The site on small ribosomal subunit protein bS6 from Planctomycetota posed a problem of mixed chemistry. Its β-strands exposed methionine, leucine, valine and aromatic side chains among glutamates and arginines, with helices and a histidine-bearing loop alongside. A binder had to cover greasy surface without stranding the neighbouring charges.

Target sequence: MPNVPTVSYEAMFLFPQGATADLKGAVEHIKDILTRNGATIIALKKWGDRPLAYPIDKQKRGLYILCYFSVTTDKLGTIERSFNLSEQIIRQLIVRADHLTLEEMQAAEGQADLLIEANLRAESAPAPAAPAAAAPNA

Starting nanobody: EVQLVESGGGLVQTGDSLRLSCAASGSITSDAGMAWFRQAPGKQRELVARVPIFGFELYADFAKVRFTISRDTAKQTVYLQMSSLRPEDTAVYYCAVDNVYSSYWGQGTQVTVSS

Backbone model:
């Protein structure tokens, strides 16, 4: 069979504003769905507690989380279904981002905040092994 | 099938403004993300700005003060308002529309900023 391509995606998740008090829970929920389906998480960031353009489920504000991940294209449908069935996520949007470089995905505005926050909240567990070369040529 | 046509590029002076437009022909769902990228000679294509359907904008660091992205969903058009242009902004600017299955690119419009 032909190899199924691995593609990078940009995902934006909207949680209720109250999820700001449990950022680790929101991040873990996203990570569980993605990694359970074979995705590699490239970056996660809290985009912010922002006003909605219009009320959704009587919410006027929400927590936006931006995620870059990669996965084989045949797994994306299952991932979208899992997010659509989530009782925690109000809305999600996934679009292709395989044209962005790793540096661009990690450098998006606000990117470092969620990775730092998630690592601090998970400090009692081993961190995933990371490539060592993030900035050796800077 | 979607085709994207950029317009508004040209030769301008440092400090000038330009407004780029990208019109889509064919059907675009409201779920599609729209973006501007640019590619300078000898460099890789880079994100300038993105506007997903949630109605907020993502900007690259170099763009967030001087450039504004907007979309008109009814006209299937995305705009890039560029101000205080500098020679380093010289590049071909590409419009992109992304959905979950496909990415569509325009042909590009040249922006050249002279000193």
């Amino acid at each position: 069979m032909p190899n199924v391509p691995t593609v990078s995606y940009e995902a934006m998740f909207l949680f209720p504003q109250g999820a700001t008090a449990d950022l680790k829970g929101a991040v873990e929920h996203i990570k569980d769905i993605l990694t359970r389906n074979g995705a590699t998480i490239i970056a996660l960031k809290k985009w912010g507690d922002r006003p909605l353009a219009y009320p959704i489920d009587k919410q006027k504000r929400g927590l936006y989380i931006l995620c870059y991940f990669s996965v084989t294209t045949d797994k994306l449908g299952t991932i979208e279904r899992s997010f659509n069935l989530s009782e925690q996520i109000i809305r999600q949007l996934i679009v292709r981002a395989d044209h962005l470089t790793l540096e661009e995905m990690q450098a998006a505005e606000g990117q470092a905040d969620l990775l730092i926050e998630a690592n601090l909240r998970a400090e009692s567990a081993p961190a995933p092994a990371a490539p060592a070369a993030a900035a050796p040529n800077a | 099938e979607v085709q994207l046509v950029e317009s508004g590029g040209g030769l301008v002076q440092t400090g000038d403004s330009l407004r780029l437009s990208c019109a889509a022909s064919g059907s675009i769902t409201s779920d599609a993300g729209m973006a501007w990228f640019r590619q300078a000679p000898g460099k890789q294509r880079e994100l300038v700005a993105r506007v997903p359907i949630f109605g907020f904008e993502l900007y690259a660091d170099f763009a967030k003060v001087r450039f504004t992205i907007s979309r008109d969903t009814a006209k299937q058009t995305v705009y890039l308002q560029m101000s205080s242009l500098r020679p380093e902004d010289t590049a071909v600017y590409y419009c992109a529309v992304d959905n979950v299955y496909s990415s569509y690119w325009g042909q590009g419009t040249q922006v050249t900023v002279s000193s």

Residues are numbered sequentially along each chain, not by an antibody scheme. All structures were modelled, and the effect of each change was judged from the predicted interface rather than measured. Each step was compared with the parent sequence, the best design up to that point. Residues belong to the nanobody unless assigned to the target.

## Step 1: Positions 52 and 100

Pro52Met replaced a CDR2 proline that only grazed target Leu93, and Val100Tyr a CDR3 valine resting on target Leu76. The pair was predicted to stabilize the complex greatly and was carried forward. Met52 reached target Glu10, Trp47 and Leu66, while Tyr100 covered target Leu76, Glu80 and Ile94 and hydrogen-bonded to that glutamate. Both longer side chains probably filled unused space, though their contributions could not be separated.

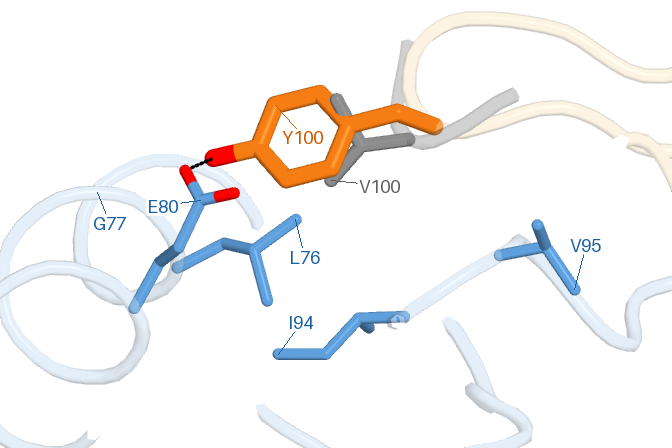
Val100Tyr near target Leu76, Glu80 and Ile94, with the old side chain gray, the new one orange and target residues blue. Throughout, dashed lines are the polar contacts of just the one model drawn; only those that persist from model to model count as bonds in the text.

## Step 2: Positions 96 and 98

Ala96Ile and Asp98Glu enlarged two CDR3 residues touching target His99; the aspartate hydrogen-bonded to it and also lay against target Arg96. The variant ranked lower and was dropped. Ile96 found no new partner. Glu98 added backbone hydrogen bonds but brought its charge near the target's own Asp98, so repulsion or crowding may have outweighed them.

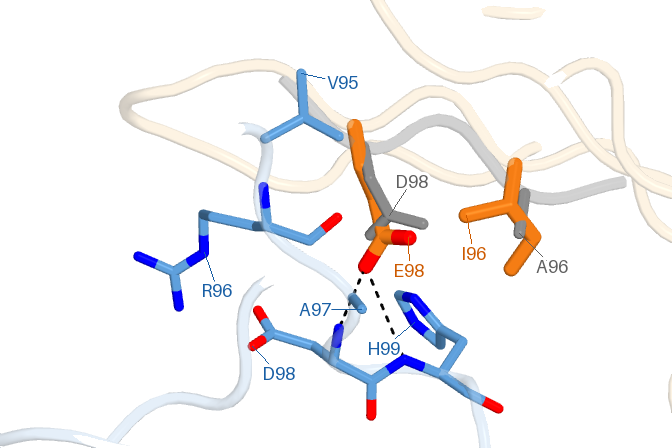
Asp98Glu and Ala96Ile beside target Arg96, Asp98 and His99.

## Step 3: Positions 54, 98 and 103

Phe54Trp enlarged a CDR2 ring seated on target Met12, Tyr64, Arg91 and Leu93. In CDR3, Asp98Gln and Ser103Lys replaced hydrogen-bond partners of target His99 and target Asp98, respectively. Predicted binding was far weaker, with no reliable pose. The indole may have fitted poorly, but disturbing the polar contacts could equally have been responsible.

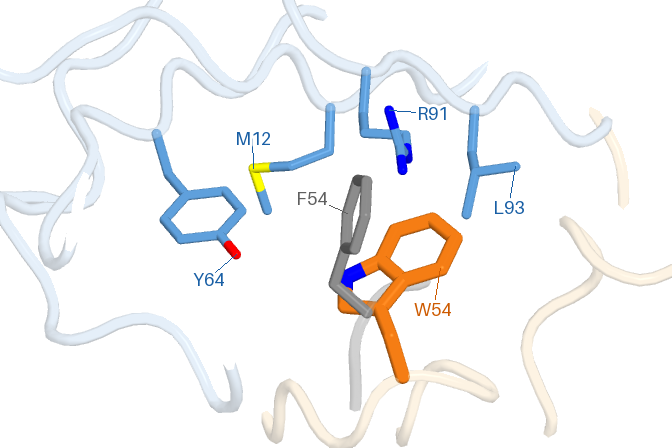
Phe54Trp overlaid on the parent's pose, near target Met12, Tyr64, Arg91 and Leu93.

## Step 4: Positions 97, 103 and 104

Val97Tyr and Tyr104Arg altered CDR3 residues that merely brushed target His99, while Ser103Leu removed the hydroxyl bonded to target Asp98. This design ranked far lower and could not be placed confidently. Such light contacts hardly explained the drop; the changes may have altered the shape of CDR3 itself.

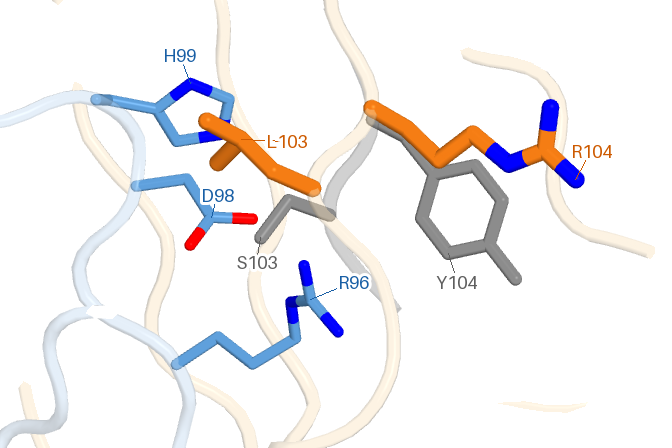
Ser103Leu and Tyr104Arg overlaid on the parent's pose, near target Arg96, Asp98 and His99.

## Step 5: Positions 50, 54 and 101

Arg50Gln removed a CDR2 salt bridge to target Glu10, Phe54Trp again enlarged the ring on target Met12, and Tyr101Val replaced a CDR3 residue hydrogen-bonded to target Arg96 through backbone. Together they were predicted to destabilize the complex severely, leaving its geometry uncertain. Tryptophan fell under suspicion again, although leaving the glutamate without its countercharge was another plausible cause.

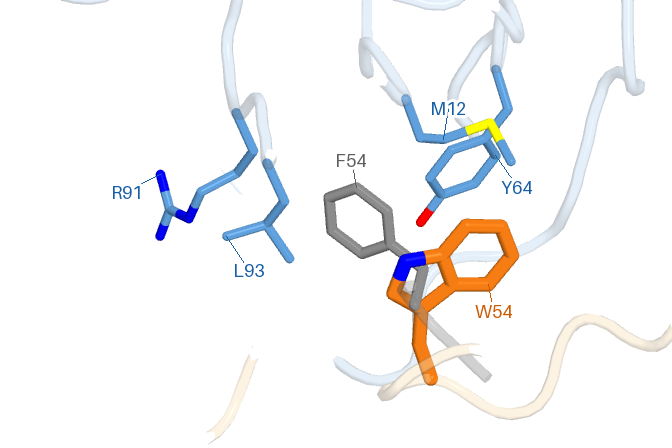
Phe54Trp superimposed on the parent's pose, among target Met12, Tyr64, Arg91 and Leu93.

## Step 6: Positions 33, 53 and 100

Gly33Val added a side chain where CDR1 skimmed target Val95. Ile53Leu reshaped a CDR2 residue spanning target Glu10, Ala11, Met12, Leu93 and Val95, and Tyr100Ile removed the ring hydrogen-bonded to target Glu80. The result was predicted to bind more tightly and became the parent sequence.

Val33 now packed against target Val95, and Leu53 added target Ile94 and a backbone hydrogen bond with target Glu10. Ile100 kept target Leu76 and Ile94. Closer aliphatic packing was the likely benefit, and the tyrosine's hydrogen bond appeared dispensable.

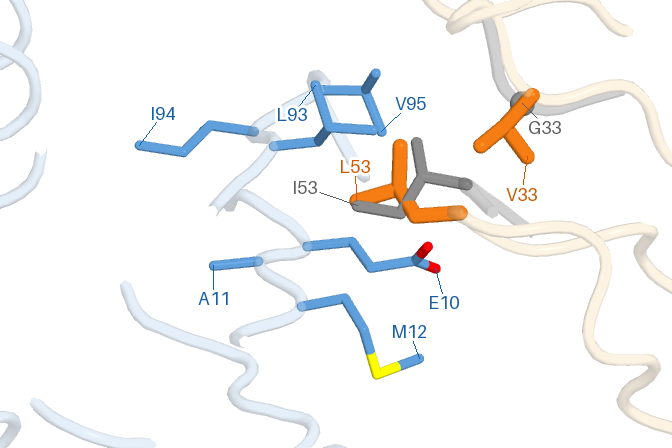
Ile53Leu and Gly33Val over target Glu10, Met12, Leu93 and Val95.

## Step 7: Positions 29, 57 and 98

Thr29Ser changed a CDR1 residue with no consistent target contact, Glu57Leu a CDR2 residue just reaching target Trp47, and Asp98Ser the partner of target His99. The ranking was essentially unchanged, and the parent sequence stayed. Ser29 and Leu57 made no lasting contact. Ser98 kept the histidine hydrogen bond and added one to the backbone of target Arg96, suggesting that a short polar group could serve without a charge.

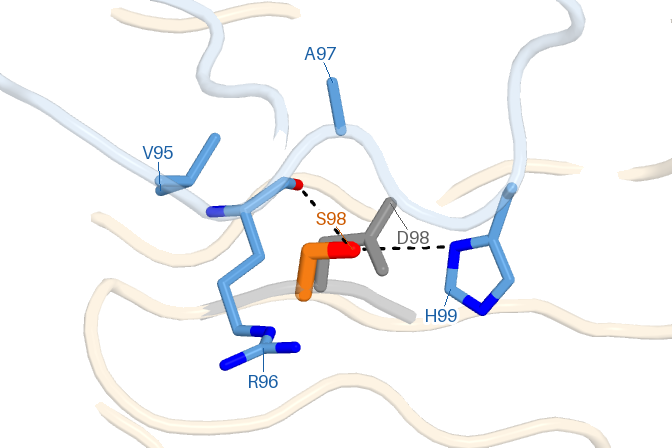
Asp98Ser near target Val95, Arg96 and His99.

## Step 8: Positions 56 and 100

Phe56Pro removed a CDR2 ring lying on target Met12, Trp47, Arg50 and Tyr64, and Ile100Arg put a charge where isoleucine met target Leu76 and Ile94. The complex was predicted to be much less stable. Arg100 formed a salt bridge with target Glu80 but abandoned both hydrophobic partners. Pro56 lost target Met12, and Met52 slipped off target Trp47 and Leu66. An exposed ion pair probably could not repay so much lost packing.

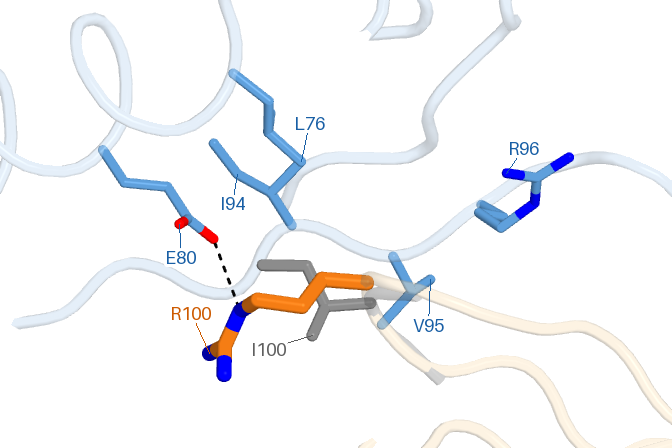
Ile100Arg near target Leu76, Glu80 and Ile94.

## Step 9: Positions 54, 56 and 103

Phe54Asn and Phe56Tyr made both rings' positions on target Met12 and Tyr64 more polar, while Ser103Tyr enlarged a residue now only skirting the target's His99 loop. The variant ranked far below the parent sequence, and no dependable complex emerged. Replacing a phenyl ring with a small amide plausibly uncovered hydrophobic surface, though either tyrosine could have contributed.

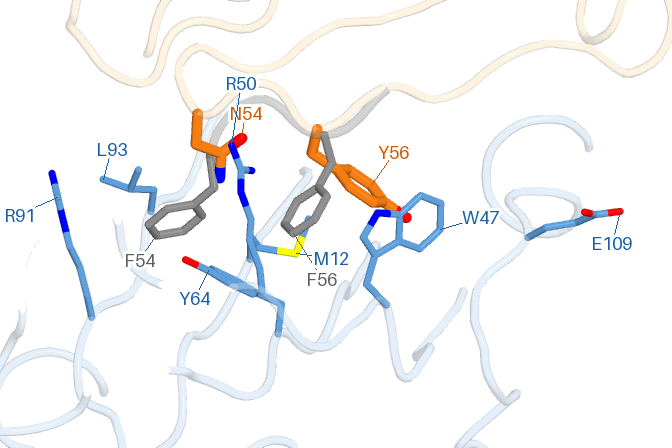
Phe56Tyr and Phe54Asn overlaid on the parent's pose, near target Met12, Trp47 and Tyr64.

## Step 10: Positions 33, 54 and 98

Val33Pro altered the contact with target Val95, Phe54Arg replaced the ring beside target Met12 and Arg91, and Asp98Ser revisited the bond to target His99. Much weaker binding was predicted, without a trustworthy pose. Since Ser98 had been tolerated in step 7, the likelier causes were a cation beside the target arginine or a proline constraining CDR1.

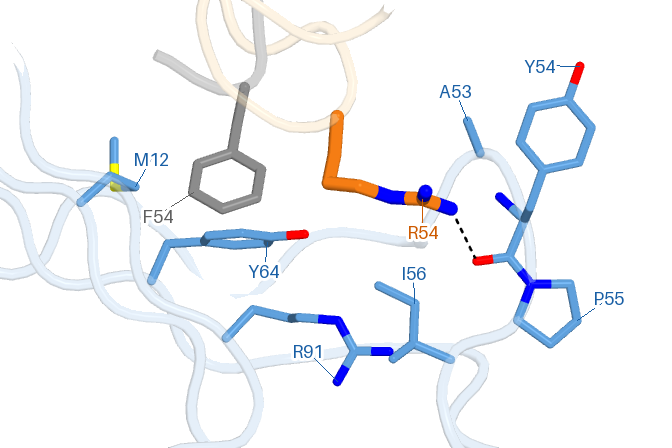
Phe54Arg with target Met12, Tyr54, Tyr64 and Arg91.

## Step 11: Positions 99 and 102

Asn99Glu changed a CDR3 residue paired backbone to backbone with target Arg96, and Ser102Gly one that scarcely touched that arginine. Predicted stability was about the same, so neither was kept. Glu99 preserved the pairing, as a main-chain contact would allow. Tyr101 exchanged its hydrogen bond to target Arg96 for packing on target Leu76, perhaps an even trade.

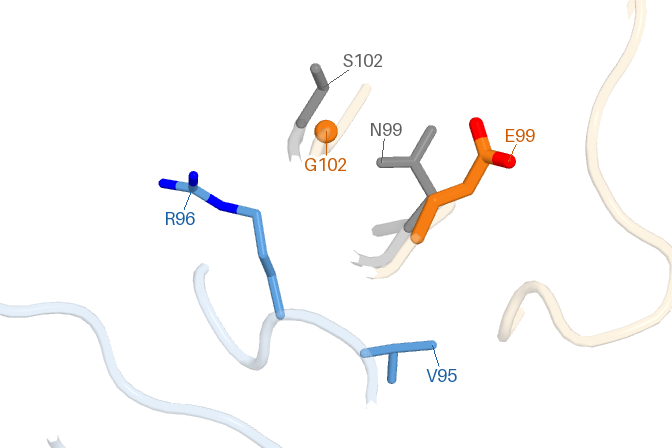
Asn99Glu and Ser102Gly beside target Val95 and Arg96.

## Step 12: Positions 53 and 58

Leu53Pro replaced the leucine that spanned the target's strands and made a backbone hydrogen bond with target Glu10. Leu58Gln changed its CDR2 neighbour on target Ala108. The design fell far in the ranking, with its placement unresolved. Proline has no amide hydrogen and little reach, so it may have undone both bonding and packing, although the glutamine was not tested separately.

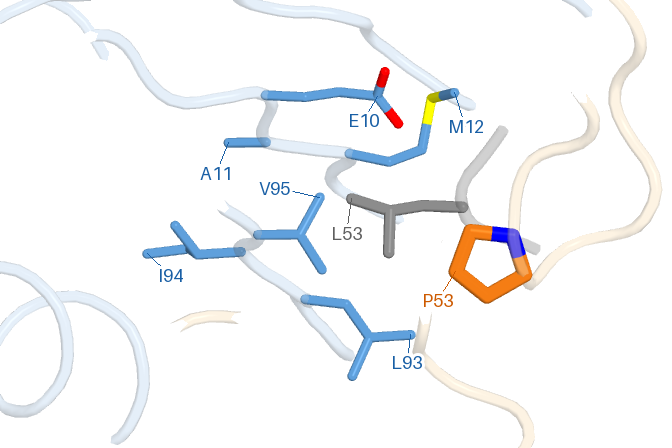
Leu53Pro overlaid on the parent's pose, over target Glu10, Met12, Leu93 and Val95.

## Step 13: Positions 57 and 99

Glu57Leu returned to the marginal contact with target Trp47, and Asn99Glu to the backbone pairing with target Arg96. The combination was predicted to stabilize the complex and became the parent sequence. Neither residue gained a partner. Nearby, Asp98 met target Val95, Ser103 regained its bond to target Asp98, and Tyr101 shifted as in step 11. Both changes had appeared in neutral steps, and the contacts did not clearly explain the gain.

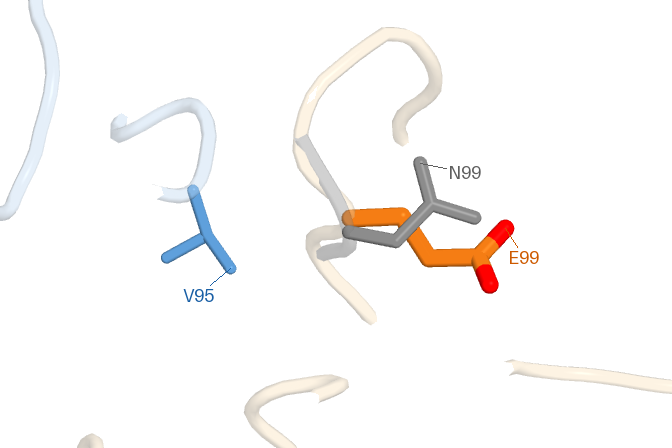
Asn99Glu beside target Val95.

## Step 14: Positions 52, 56 and 98

Met52Leu shortened the side chain touching target Glu10, Trp47 and Leu66. Phe56Met replaced the ring on target Trp47 and Tyr64, and Asp98Met the hydrogen-bond partner of target His99. This variant was predicted to bind more weakly. Met56 kept the ring's partners, but Leu52 retained only the tryptophan and Met98 lost the hydrogen bond. Reduced reach and lost polar pairing were both plausible costs.

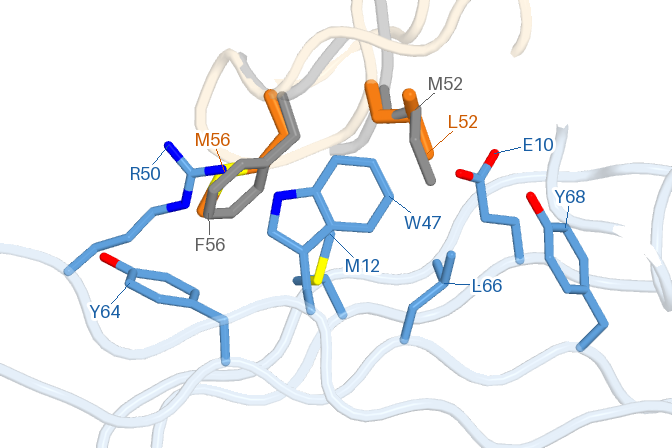
Phe56Met and Met52Leu near target Glu10, Trp47, Tyr64 and Leu66.

## Step 15: Positions 99, 102 and 104

Glu99Ser and Ser102Gly shortened the residues facing target Arg96, and Tyr104Glu replaced a ring at the edge of target His99. The design ranked lower. The backbone pairing survived, but Glu104 had no steady partner, Ala96 left target His99, Tyr101 left target Leu76, and Ser103 lost its hydrogen bond. These scattered losses suggested a less well-supported CDR3.

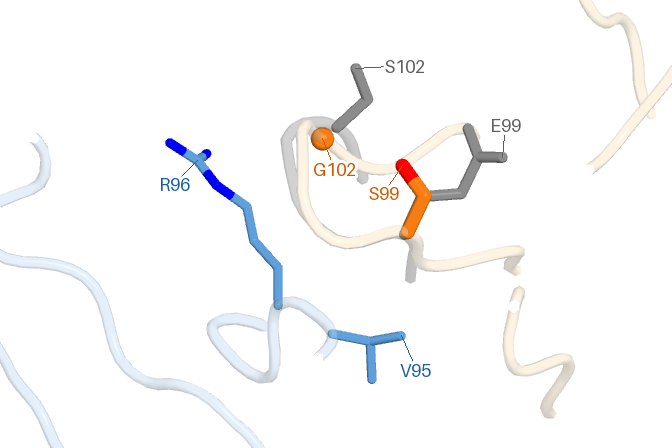
Glu99Ser and Ser102Gly near target Val95 and Arg96.

## Step 16: Positions 54 and 55

Phe54Tyr added a hydroxyl to the ring on target Met12, Tyr64, Arg91 and Leu93, and Gly55Tyr enlarged the next residue, which had no regular target contact. A large destabilization was predicted, and the pose became unreliable. The hydroxyl may not have fitted, or the CDR2 turn may have needed glycine's backbone freedom.

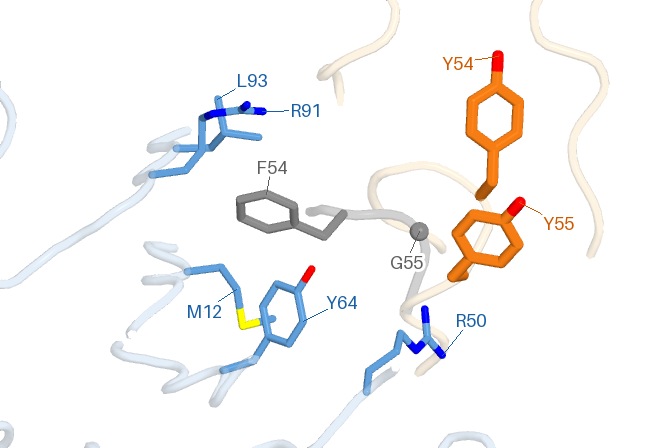
Phe54Tyr and Gly55Tyr overlaid on the parent's pose, near target Met12, Tyr64 and Arg91.

## Step 17: Positions 31, 50 and 101

Asp31Tyr enlarged a CDR1 residue on target Leu93, Arg50Gly deleted the side chain that bridged to target Glu10 and touched target Leu100, and Tyr101Phe trimmed the ring on target Leu76. The variant ranked far lower, with no convincing docked arrangement. As in step 5, losing the arginine was a plausible cause, but not an isolated one.

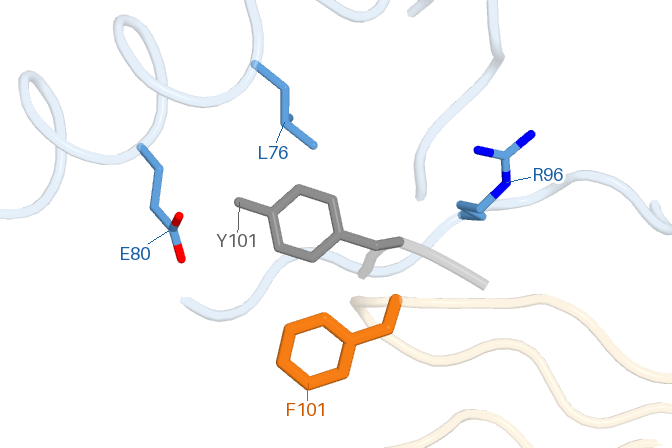
Tyr101Phe overlaid on the parent's pose, near target Leu76, Glu80 and Arg96.

## What the target wants

The best design came from step 13. It differed from the start by Gly33Val, Pro52Met, Ile53Leu, Glu57Leu, Asn99Glu and Val100Ile, ranked far higher, and had a confidently predicted interface.

Final sequence: EVQLVESGGGLVQTGDSLRLSCAASGSITSDAVMAWFRQAPGKQRELVARVMLFGFLLYADFAKVRFTISRDTAKQTVYLQMSSLRPEDTAVYYCAVDEIYSSYWGQGTQVTVSS

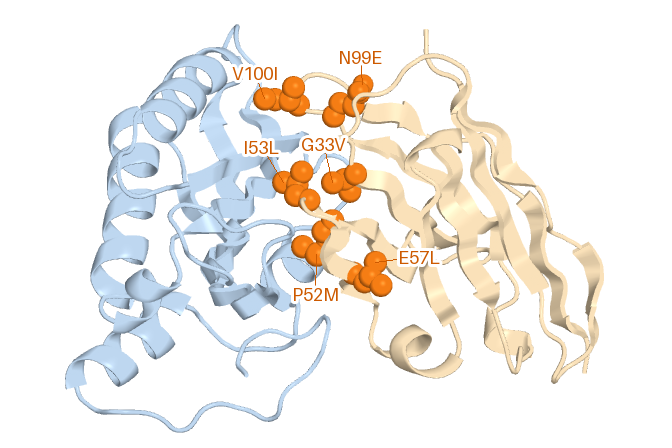
The final complex, with the target pale blue, the nanobody pale orange and side chains differing from the start as orange spheres.

The predictions favored hydrophobic coverage of the target's strands, largely by CDR2: long, flexible Met52, aliphatic Leu53, and phenyl rings at 54 and 56, supported by Val33 from CDR1. Position 100 suited a hydrophobic side chain reaching target Leu76 and Ile94. Framework Phe37, Leu47 and Trp105 covered the target's His99 and Leu100, though they were never varied.

The favored polar contacts were Arg50 with target Glu10, a short hydrogen-bonding residue at 98 for target His99, and the backbone of 99 with target Arg96. The predictions argued against replacing Phe54 or Arg50, putting proline at 33, 53 or 56, lengthening 98 or 103, and trading hydrophobic packing for a salt bridge at 100. Because changes always came in groups, these preferences remained inferences about individual positions.